# Editing a minibinder against an EPS15-like protein

The target is epidermal growth factor receptor substrate 15-like 1 from Parasitengona, a group of mites. The sequence used may be a single domain of it.

Target sequence: MEVCANKGTPIAWVVSALDKATFDEVFQALDTDVDGFVSGSDPEVKSMFIRTGLPQNVLAHIWNLCDVKQNGQLNSEQFALAMYFINQSKFGIELPASLLPEMVPPTLRPKPTGNSGSDSILNGN

The site is mostly helical. It includes a stretch of the target from L18 to T32, a patch around M48, R51 and T52, and a helix running through M83 to F91. The binder has 63 residues and faces this site with two helices.

Starting binder: SEKLKRKRRKIIIDAYLFNMELMAKIYRLLEEGGASDEEIERVVEEFKRMFRKMVEEILKENN

A model of the two together, with the target as the first chain:
């Protein structure tokens, strides 16, 4: 089974480009020190999550799914995934116990030998 | 200024949270009203585009 970072070959990401752009605006509003991360200990971040109206156990689960490195911080991609799960929960859709392949942020996916070189995904570490 | 930046951040966050509640309610009303999944998807996507345009207008310091 081949997995590539190119659109149309690997599993597409559940967060659409339109949604990513919107969630990035919310991310930038929260990332006040512009270090590229939002912290779970930040009162503003906590407040926004609580104000979604979801139960605390659901919020904790969402955070745990998205905080892949388990370091208490989310970058913009991980944050967008968190917002995706929040919306899913608000629509009444059950969250998974662990990330499905299509949910893993593209930059965190394993990089097999890919032949596409022109998409927005960096050929990085 | 700092005060302006804090105001914009709060407005963006408040607007997003309001839009999320609005979209969830619209989804339920359309479903209850018998709209097809395709119709619901189309309405939801239009709301997302309108919301993003509103956010872009808020972020402009056009005045």
């Amino acid at each position: 089974m081949e997995v590539c970072a190119n659109k149309g070959t690997p599993i597409a990401w559940v967060v659409s480009a339109l949604d990513k752009a919107t969630f990035d605006e919310v991310f930038q509003a929260l990332d006040t020190d512009v270090d590229g991360f939002v912290s779970g200990s930040d009162p503003e971040v906590k407040s926004m999550f609580i104000r979604t109206g979801l139960p605390q156990n659901v919020l904790a689960h969402i955070w745990n799914l998205c905080d892949v490195k388990q370091n208490g911080q989310l970058n913009s991609e991980q944050f967008a995934l968190a917002m995706y799960f929040i919306n899913q929960s608000k629509f009444g859709i059950e969250l998974p116990a662990s990330l499905l392949p299509e949910m893993v942020p593209p930059t965190l996916r394993p990089k097999p030998t890919g032949n596409s070189g022109s998409d927005s995904i960096l050929n990085g570490n | 200024s700092e005060k302006l930046k804090r105001k914009r951040r709060k407005i963006i966050i408040d607007a997003y949270l309001f839009n999320m509640e609005l979209m969830a309610k619209i989804y339920r009303l359309l479903e209850e009203g018998g709209a097809s999944d395709e119709e619901i998807e189309r309405v939801v996507e239009e709301f997302k585009r309108m919301f993003r345009k509103m956010v872009e207008e808020i972020l402009k310091e056009n005045n």

All structures and binding effects here are predicted by computation, and none is measured in a laboratory. Each candidate is made from the current lead, initially the starting binder, and compared with it. Edited positions always belong to the binder.

## Candidate 1: Y to Q at position 27, V to I at position 55

Y27, in the first helix, rests against target F91. V55, in the second, touches target E25. With both edits, would the binder be predicted to hold the target more firmly?

Result: No, about as firmly as before. Q27 still meets F91 and I55 still meets E25, so an aromatic ring seems dispensable at 27, at least in this pairing. Neither edit is kept.

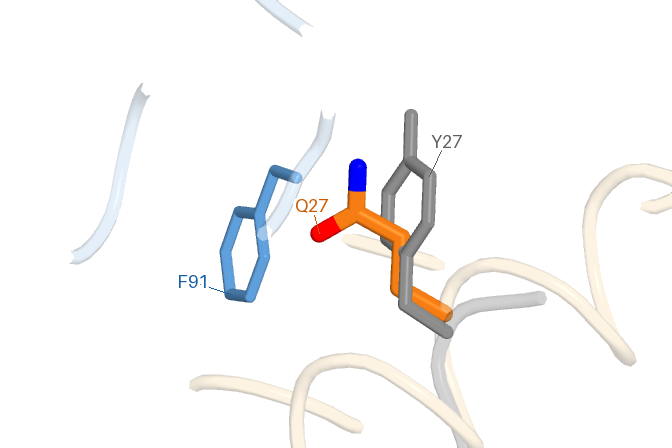
Y to Q at position 27 near target F91, with the old side chain gray, the new one orange and target residues blue. Throughout, dashed lines are the polar contacts of just the one model drawn; only those that persist from model to model count as bonds in the text.

## Candidate 2: Y to V at position 16, L to D at position 17

Both sit in the first helix. Y16 contacts target F23, V26 and M83 and hydrogen-bonds to N87, while L17 lies against target M48, R51 and T52. Does predicted binding survive these edits intact?

Result: No, it weakens, and both are dropped. V16 reaches only target V26, and D17 just grazes R51 and T52. Putting a charge where leucine made nonpolar contact is a plausible cost, but the two effects cannot be separated.

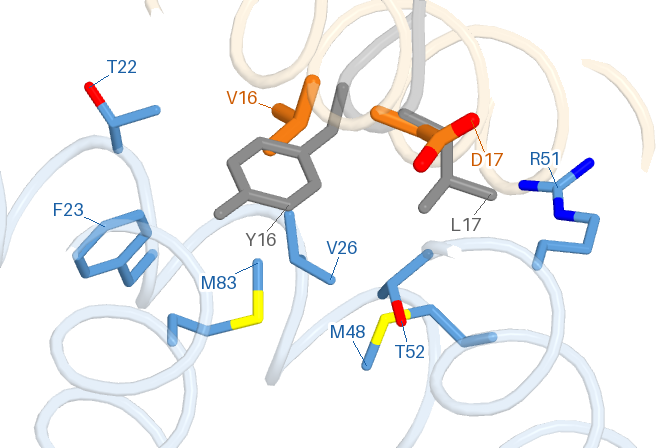
Y to V at position 16 and L to D at position 17, with target residues including V26, M48, R51 and T52.

## Candidate 3: F to Y at position 51

F51, in the second helix, sits against target T22. Does adding a hydroxyl to its ring compromise predicted recognition of the target?

Result: No, recognition improves, and this becomes the current lead. Y51 still touches T22, while binder V55 and L59 lose contact with target E25. A more polar ring may suit the threonine's surroundings, but the contacts do not explain the gain.

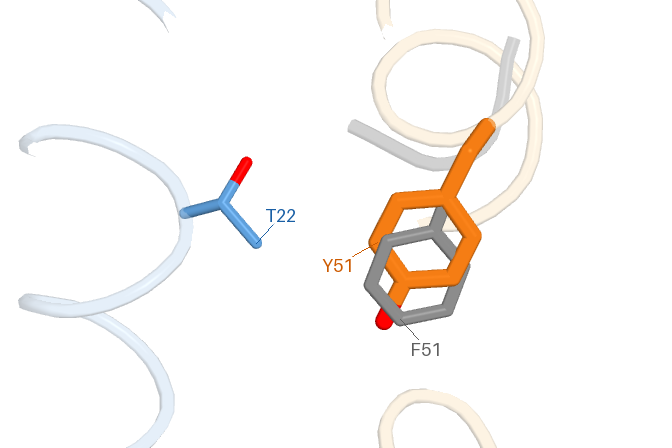
F to Y at position 51, beside target T22.

## Candidate 4: R to Y at position 52

In the current lead, R52 of the second helix lies along target L18 and A21 and forms a salt bridge with E25. Would tyrosine give a firmer predicted hold?

Result: No, the hold is about the same, and R52 stays. Y52 gives up the salt bridge but keeps L18 and A21 and adds target T22. The extra packing may offset the lost charge pair.

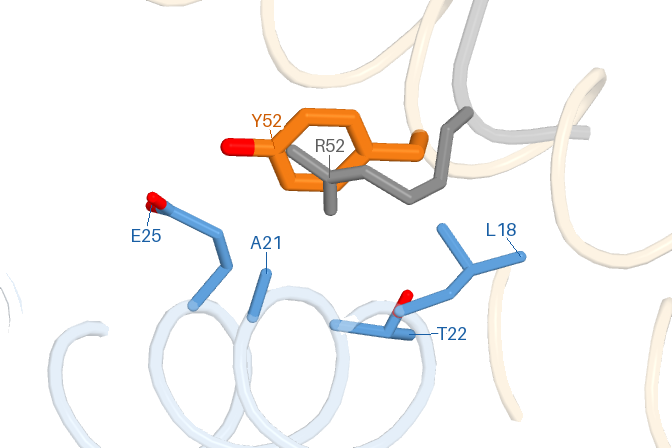
R to Y at position 52, with target L18, A21, T22 and E25.

## Candidate 5: R to M at position 28

R28, in the first helix, has no stable contact with the target. Does modelled binding come through this edit intact?

Result: Yes, intact, though no better, so the edit is not kept. M28 also makes no lasting contact, which probably explains why removing the charge matters little.

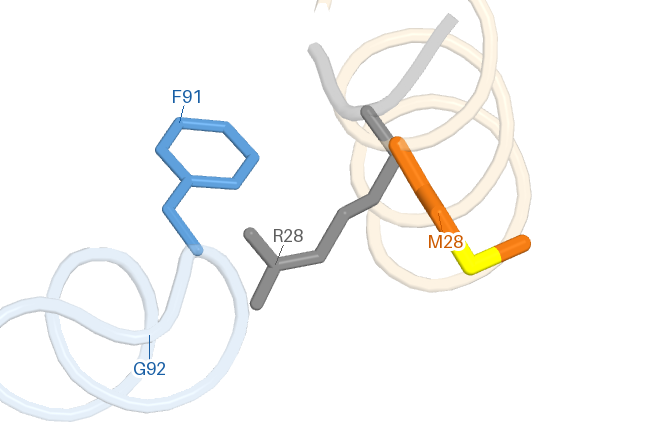
R to M at position 28, with target F91 and G92.

## Candidate 6: Y to N at position 27

Y27 leans on target F91. Does a short, polar asparagine here compromise predicted recognition?

Result: Yes, recognition is compromised, and Y27 stays. N27 still touches F91, but binder K48 loses its salt bridge to target D19, and binder Y51 leaves target T22. Asparagine is shorter than the glutamine tolerated earlier and less suited to helices, so it may unsettle how the binder sits.

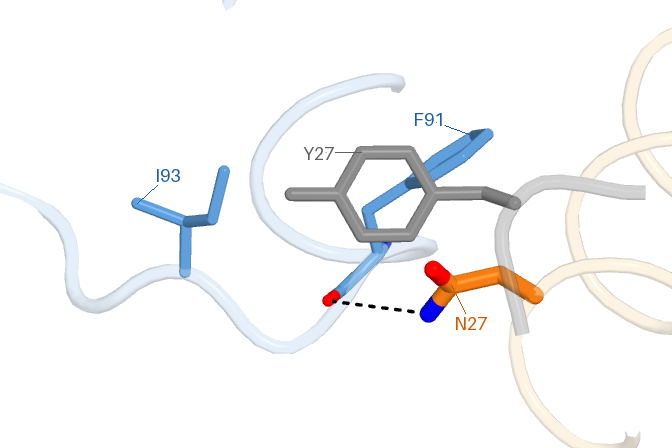
Y to N at position 27, with target F91 and I93.

## Candidate 7: M to D at position 20

M20, in the first helix, nestles against target T52 and K90. Would aspartate be expected to make the binder hold on more firmly?

Result: No, less firmly, and the edit is dropped. D20 forms a salt bridge with K90 but loses T52, and binder Y16 loses its hydrogen bond to target N87. The charge pair apparently cannot replace methionine's flexible, nonpolar packing.

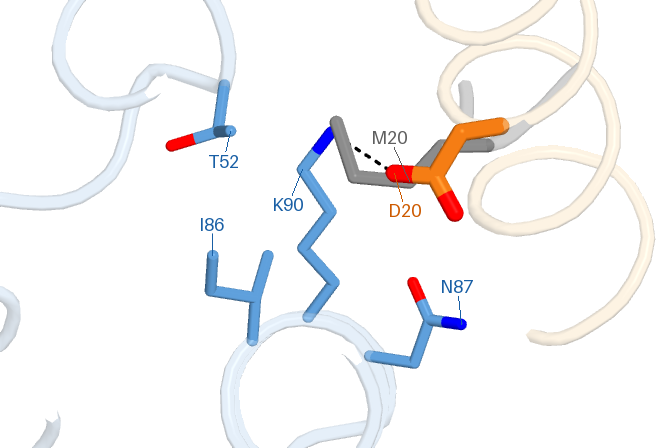
M to D at position 20, with target T52, I86, N87 and K90.

## Candidate 8: L to Q at position 17

L17 fits against target M48, R51 and T52. Does predicted binding survive a polar side chain of similar size?

Result: No, it weakens sharply, and L17 stays. Q17 touches M48 and R51 and hydrogen-bonds to the backbone of M48, but loses T52. This patch seems to need hydrophobic bulk more than a hydrogen bond, which also fits the weaker prediction for the candidate carrying D17.

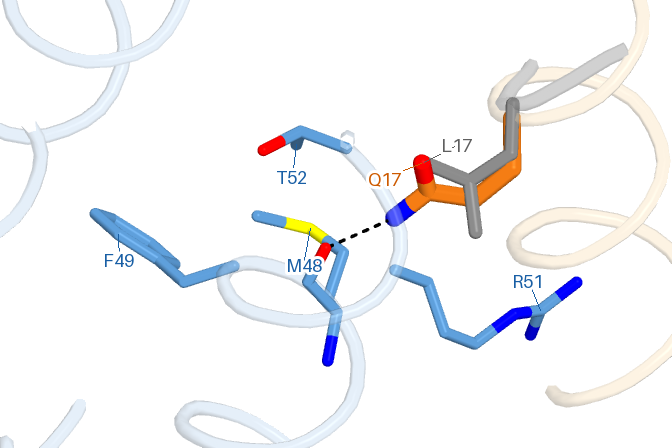
L to Q at position 17, with target M48, F49, R51 and T52.

## Candidate 9: D to E at position 14

D14, in the first helix, forms a salt bridge with target R51. Does lengthening it by one carbon compromise modelled recognition?

Result: No, recognition improves, and this becomes the current lead. E14 makes the same salt bridge. Its longer reach may allow better geometry, and glutamate generally suits a helix better than aspartate does.

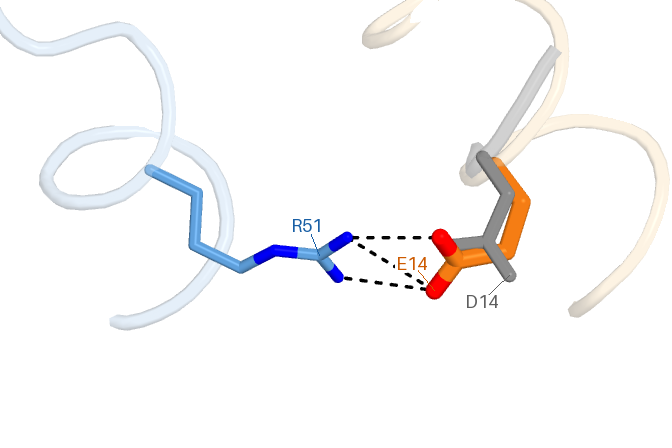
D to E at position 14, beside target R51.

## Candidate 10: E to M at position 14, Y to W at position 27

E14 pairs with target R51, and Y27 contacts target F91. With these edits, would the predicted hold be firmer?

Result: No, it is far weaker, and both are dropped. W27 keeps F91, but M14 makes no stable contact and binder L17 slips off target M48. Losing the salt bridge is a likely cause, although the bulkier tryptophan may contribute.

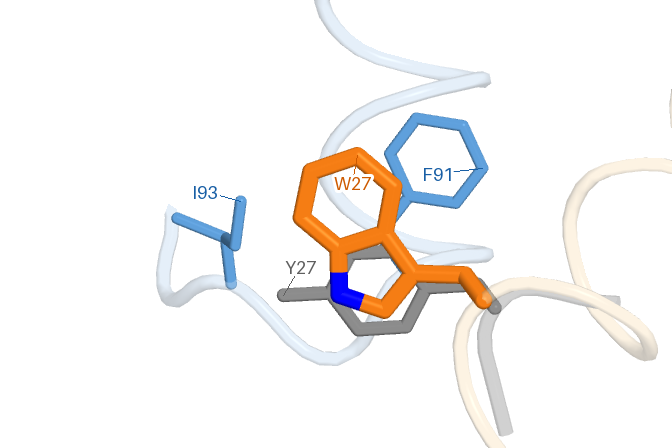
Y to W at position 27, with target F91 and I93.

## Candidate 11: R to Y at position 52

This edit now meets a lead carrying E14. R52 still touches target L18 and A21 and pairs with E25. Does computed binding survive intact?

Result: No, it weakens greatly, and R52 stays. Y52 keeps L18 and A21 and loses the salt bridge, this time without gaining target T22. Binder Y16 also loses T22. Missing compensation may explain the contrast with candidate 4, though the contacts do not show why this depends on distant position 14.

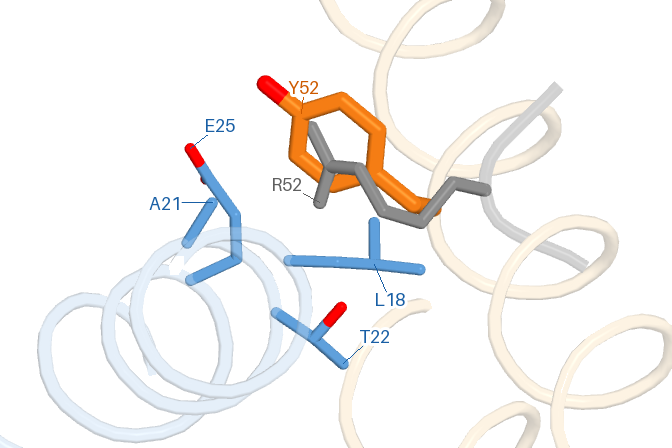
R to Y at position 52 in the lead carrying E14, with target L18, A21, T22 and E25.

## Candidate 12: M to A at position 23

M23, in the first helix, lies against target F91. Does trimming it to a methyl group compromise predicted recognition?

Result: Yes, severely, and M23 stays. A23 still touches F91, but binder Y16 loses target T22 and binder K48 loses its packing against target D19. Methionine's bulk probably covers the ring better and may help seat the whole binder.

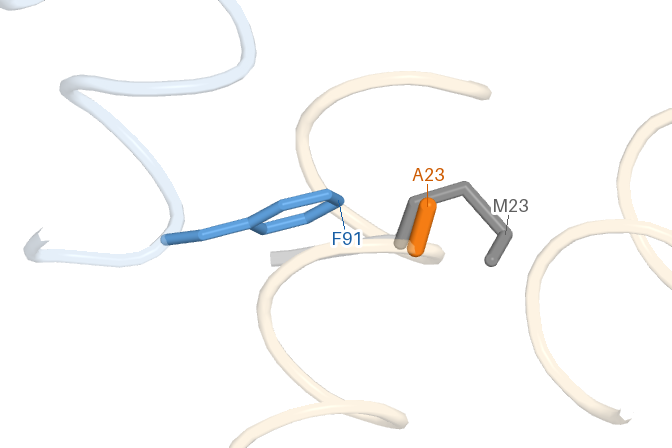
M to A at position 23, beside target F91.

## Candidate 13: Y to A at position 16, E to Q at position 56

Y16 contacts target T22, F23, V26 and M83 and hydrogen-bonds to N87. E56, in the second helix, has no lasting target contact. Would these edits give a firmer predicted hold?

Result: Yes, firmer, and this becomes the current lead with both edits. A16 only brushes target V26, and Q56 stays clear of the target, so the contacts do not explain the gain. Removing the ring might relieve crowding, or removing a negative charge might help near an acidic stretch of the target. Neither edit can be credited alone.

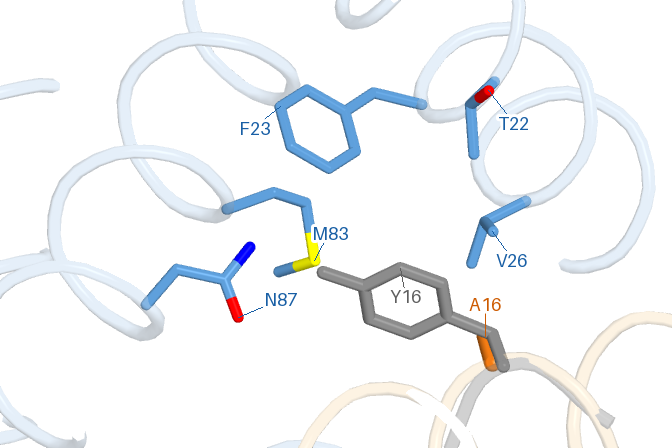
Y to A at position 16, with target T22, F23, V26, M83 and N87.

## Candidate 14: M to R at position 20, A to R at position 24

In the first helix, M20 touches target T52 and K90, and A24 also touches K90. Does predicted binding survive these edits intact?

Result: No, it weakens drastically, and both are dropped. The complex has no reliable predicted arrangement, so new contacts cannot be assigned. Two long, positive side chains beside K90 could cause both crowding and repulsion, though their shares are unknown.

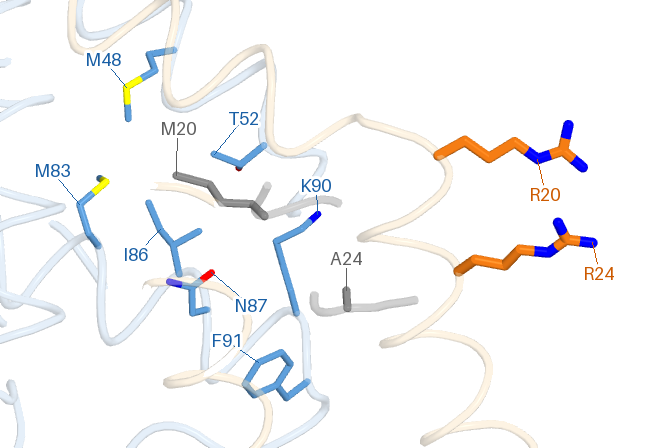
M to R at position 20 and A to R at position 24, laid onto the earlier design's pose, with target residues including T52, K90 and F91.

## Candidate 15: I to R at position 12

I12, in the first helix, contacts target E25, V26 and A29. Does arginine here compromise modelled recognition?

Result: No, recognition is essentially unaffected, and the edit is not kept. R12 retains only A29 and forms no salt bridge with E25. Small shifts elsewhere may balance out: binder M20 gains target I86, for example, while binder Y51 loses target T22.

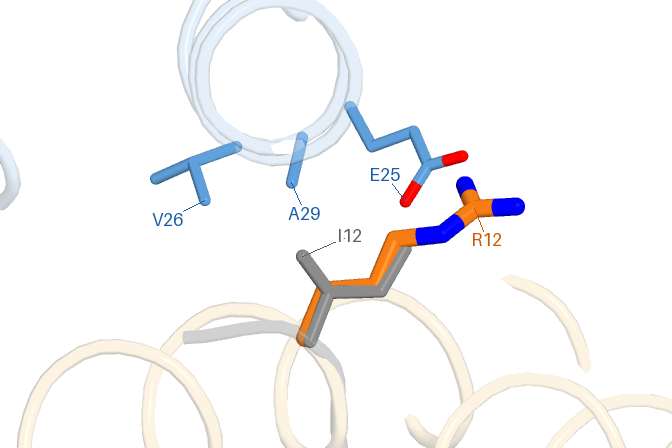
I to R at position 12, with target E25, V26 and A29.

## Candidate 16: I to V at position 12

I12 again starts against target E25, V26 and A29. Would the smaller valine be expected to hold the target more firmly?

Result: No, about as firmly as before, and I12 stays. V12 keeps the same partners. Together with the arginine result, this suggests a tolerant position.

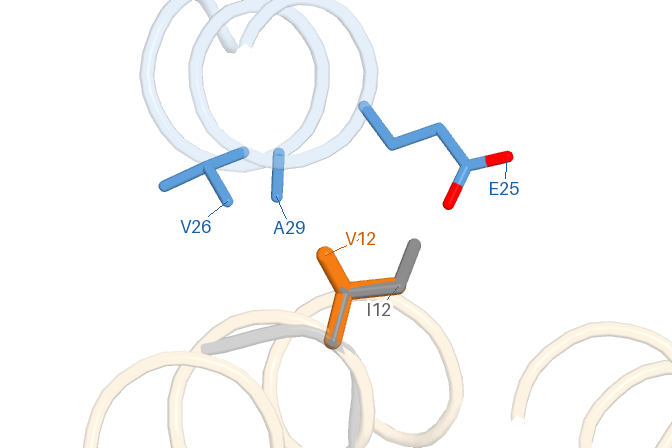
I to V at position 12, with target E25, V26 and A29.

## The final design

The best design is candidate 13. It carries F to Y at position 51, D to E at position 14, Y to A at position 16 and E to Q at position 56. It is predicted to bind far better than the starting binder, and its interface is modelled with confidence.

Final binder: SEKLKRKRRKIIIEAALFNMELMAKIYRLLEEGGASDEEIERVVEEFKRMYRKMVQEILKENN

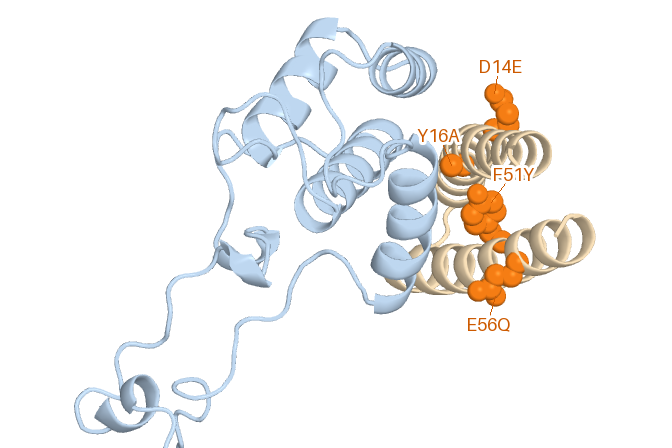
The whole final complex, with the target pale blue, the binder pale orange and side chains that differ from the start as orange spheres.

## What this target wants

The predictions favor a nonpolar face on the binder's first helix: L17 against target M48, R51 and T52, M20 against target T52 and K90, and M23 against target F91. Y27 also meets F91, and glutamine appears tolerable there. At position 16, alanine is favored over tyrosine when accompanied by Q56. Positions 12 and 28 accept the substitutions tried.

Around that face, the predictions favor complementary charges, with glutamate at 14 for target R51 and arginine at 52 for target E25. Tyrosine is preferred to phenylalanine at 51, against target T22. Binder E21 pairs with target K90 and binder K48 with target D19, though neither is tested by an edit.

The predictions argue against polar side chains at 17, aspartate at 20, alanine at 23, asparagine at 27, arginines at 20 and 24 together, and methionine at 14 combined with tryptophan at 27. Tyrosine at 52 is a risk, neutral in one lead and very costly in the next. On this target, a new hydrogen bond or salt bridge is not predicted to make up for lost nonpolar packing at 17 or 20.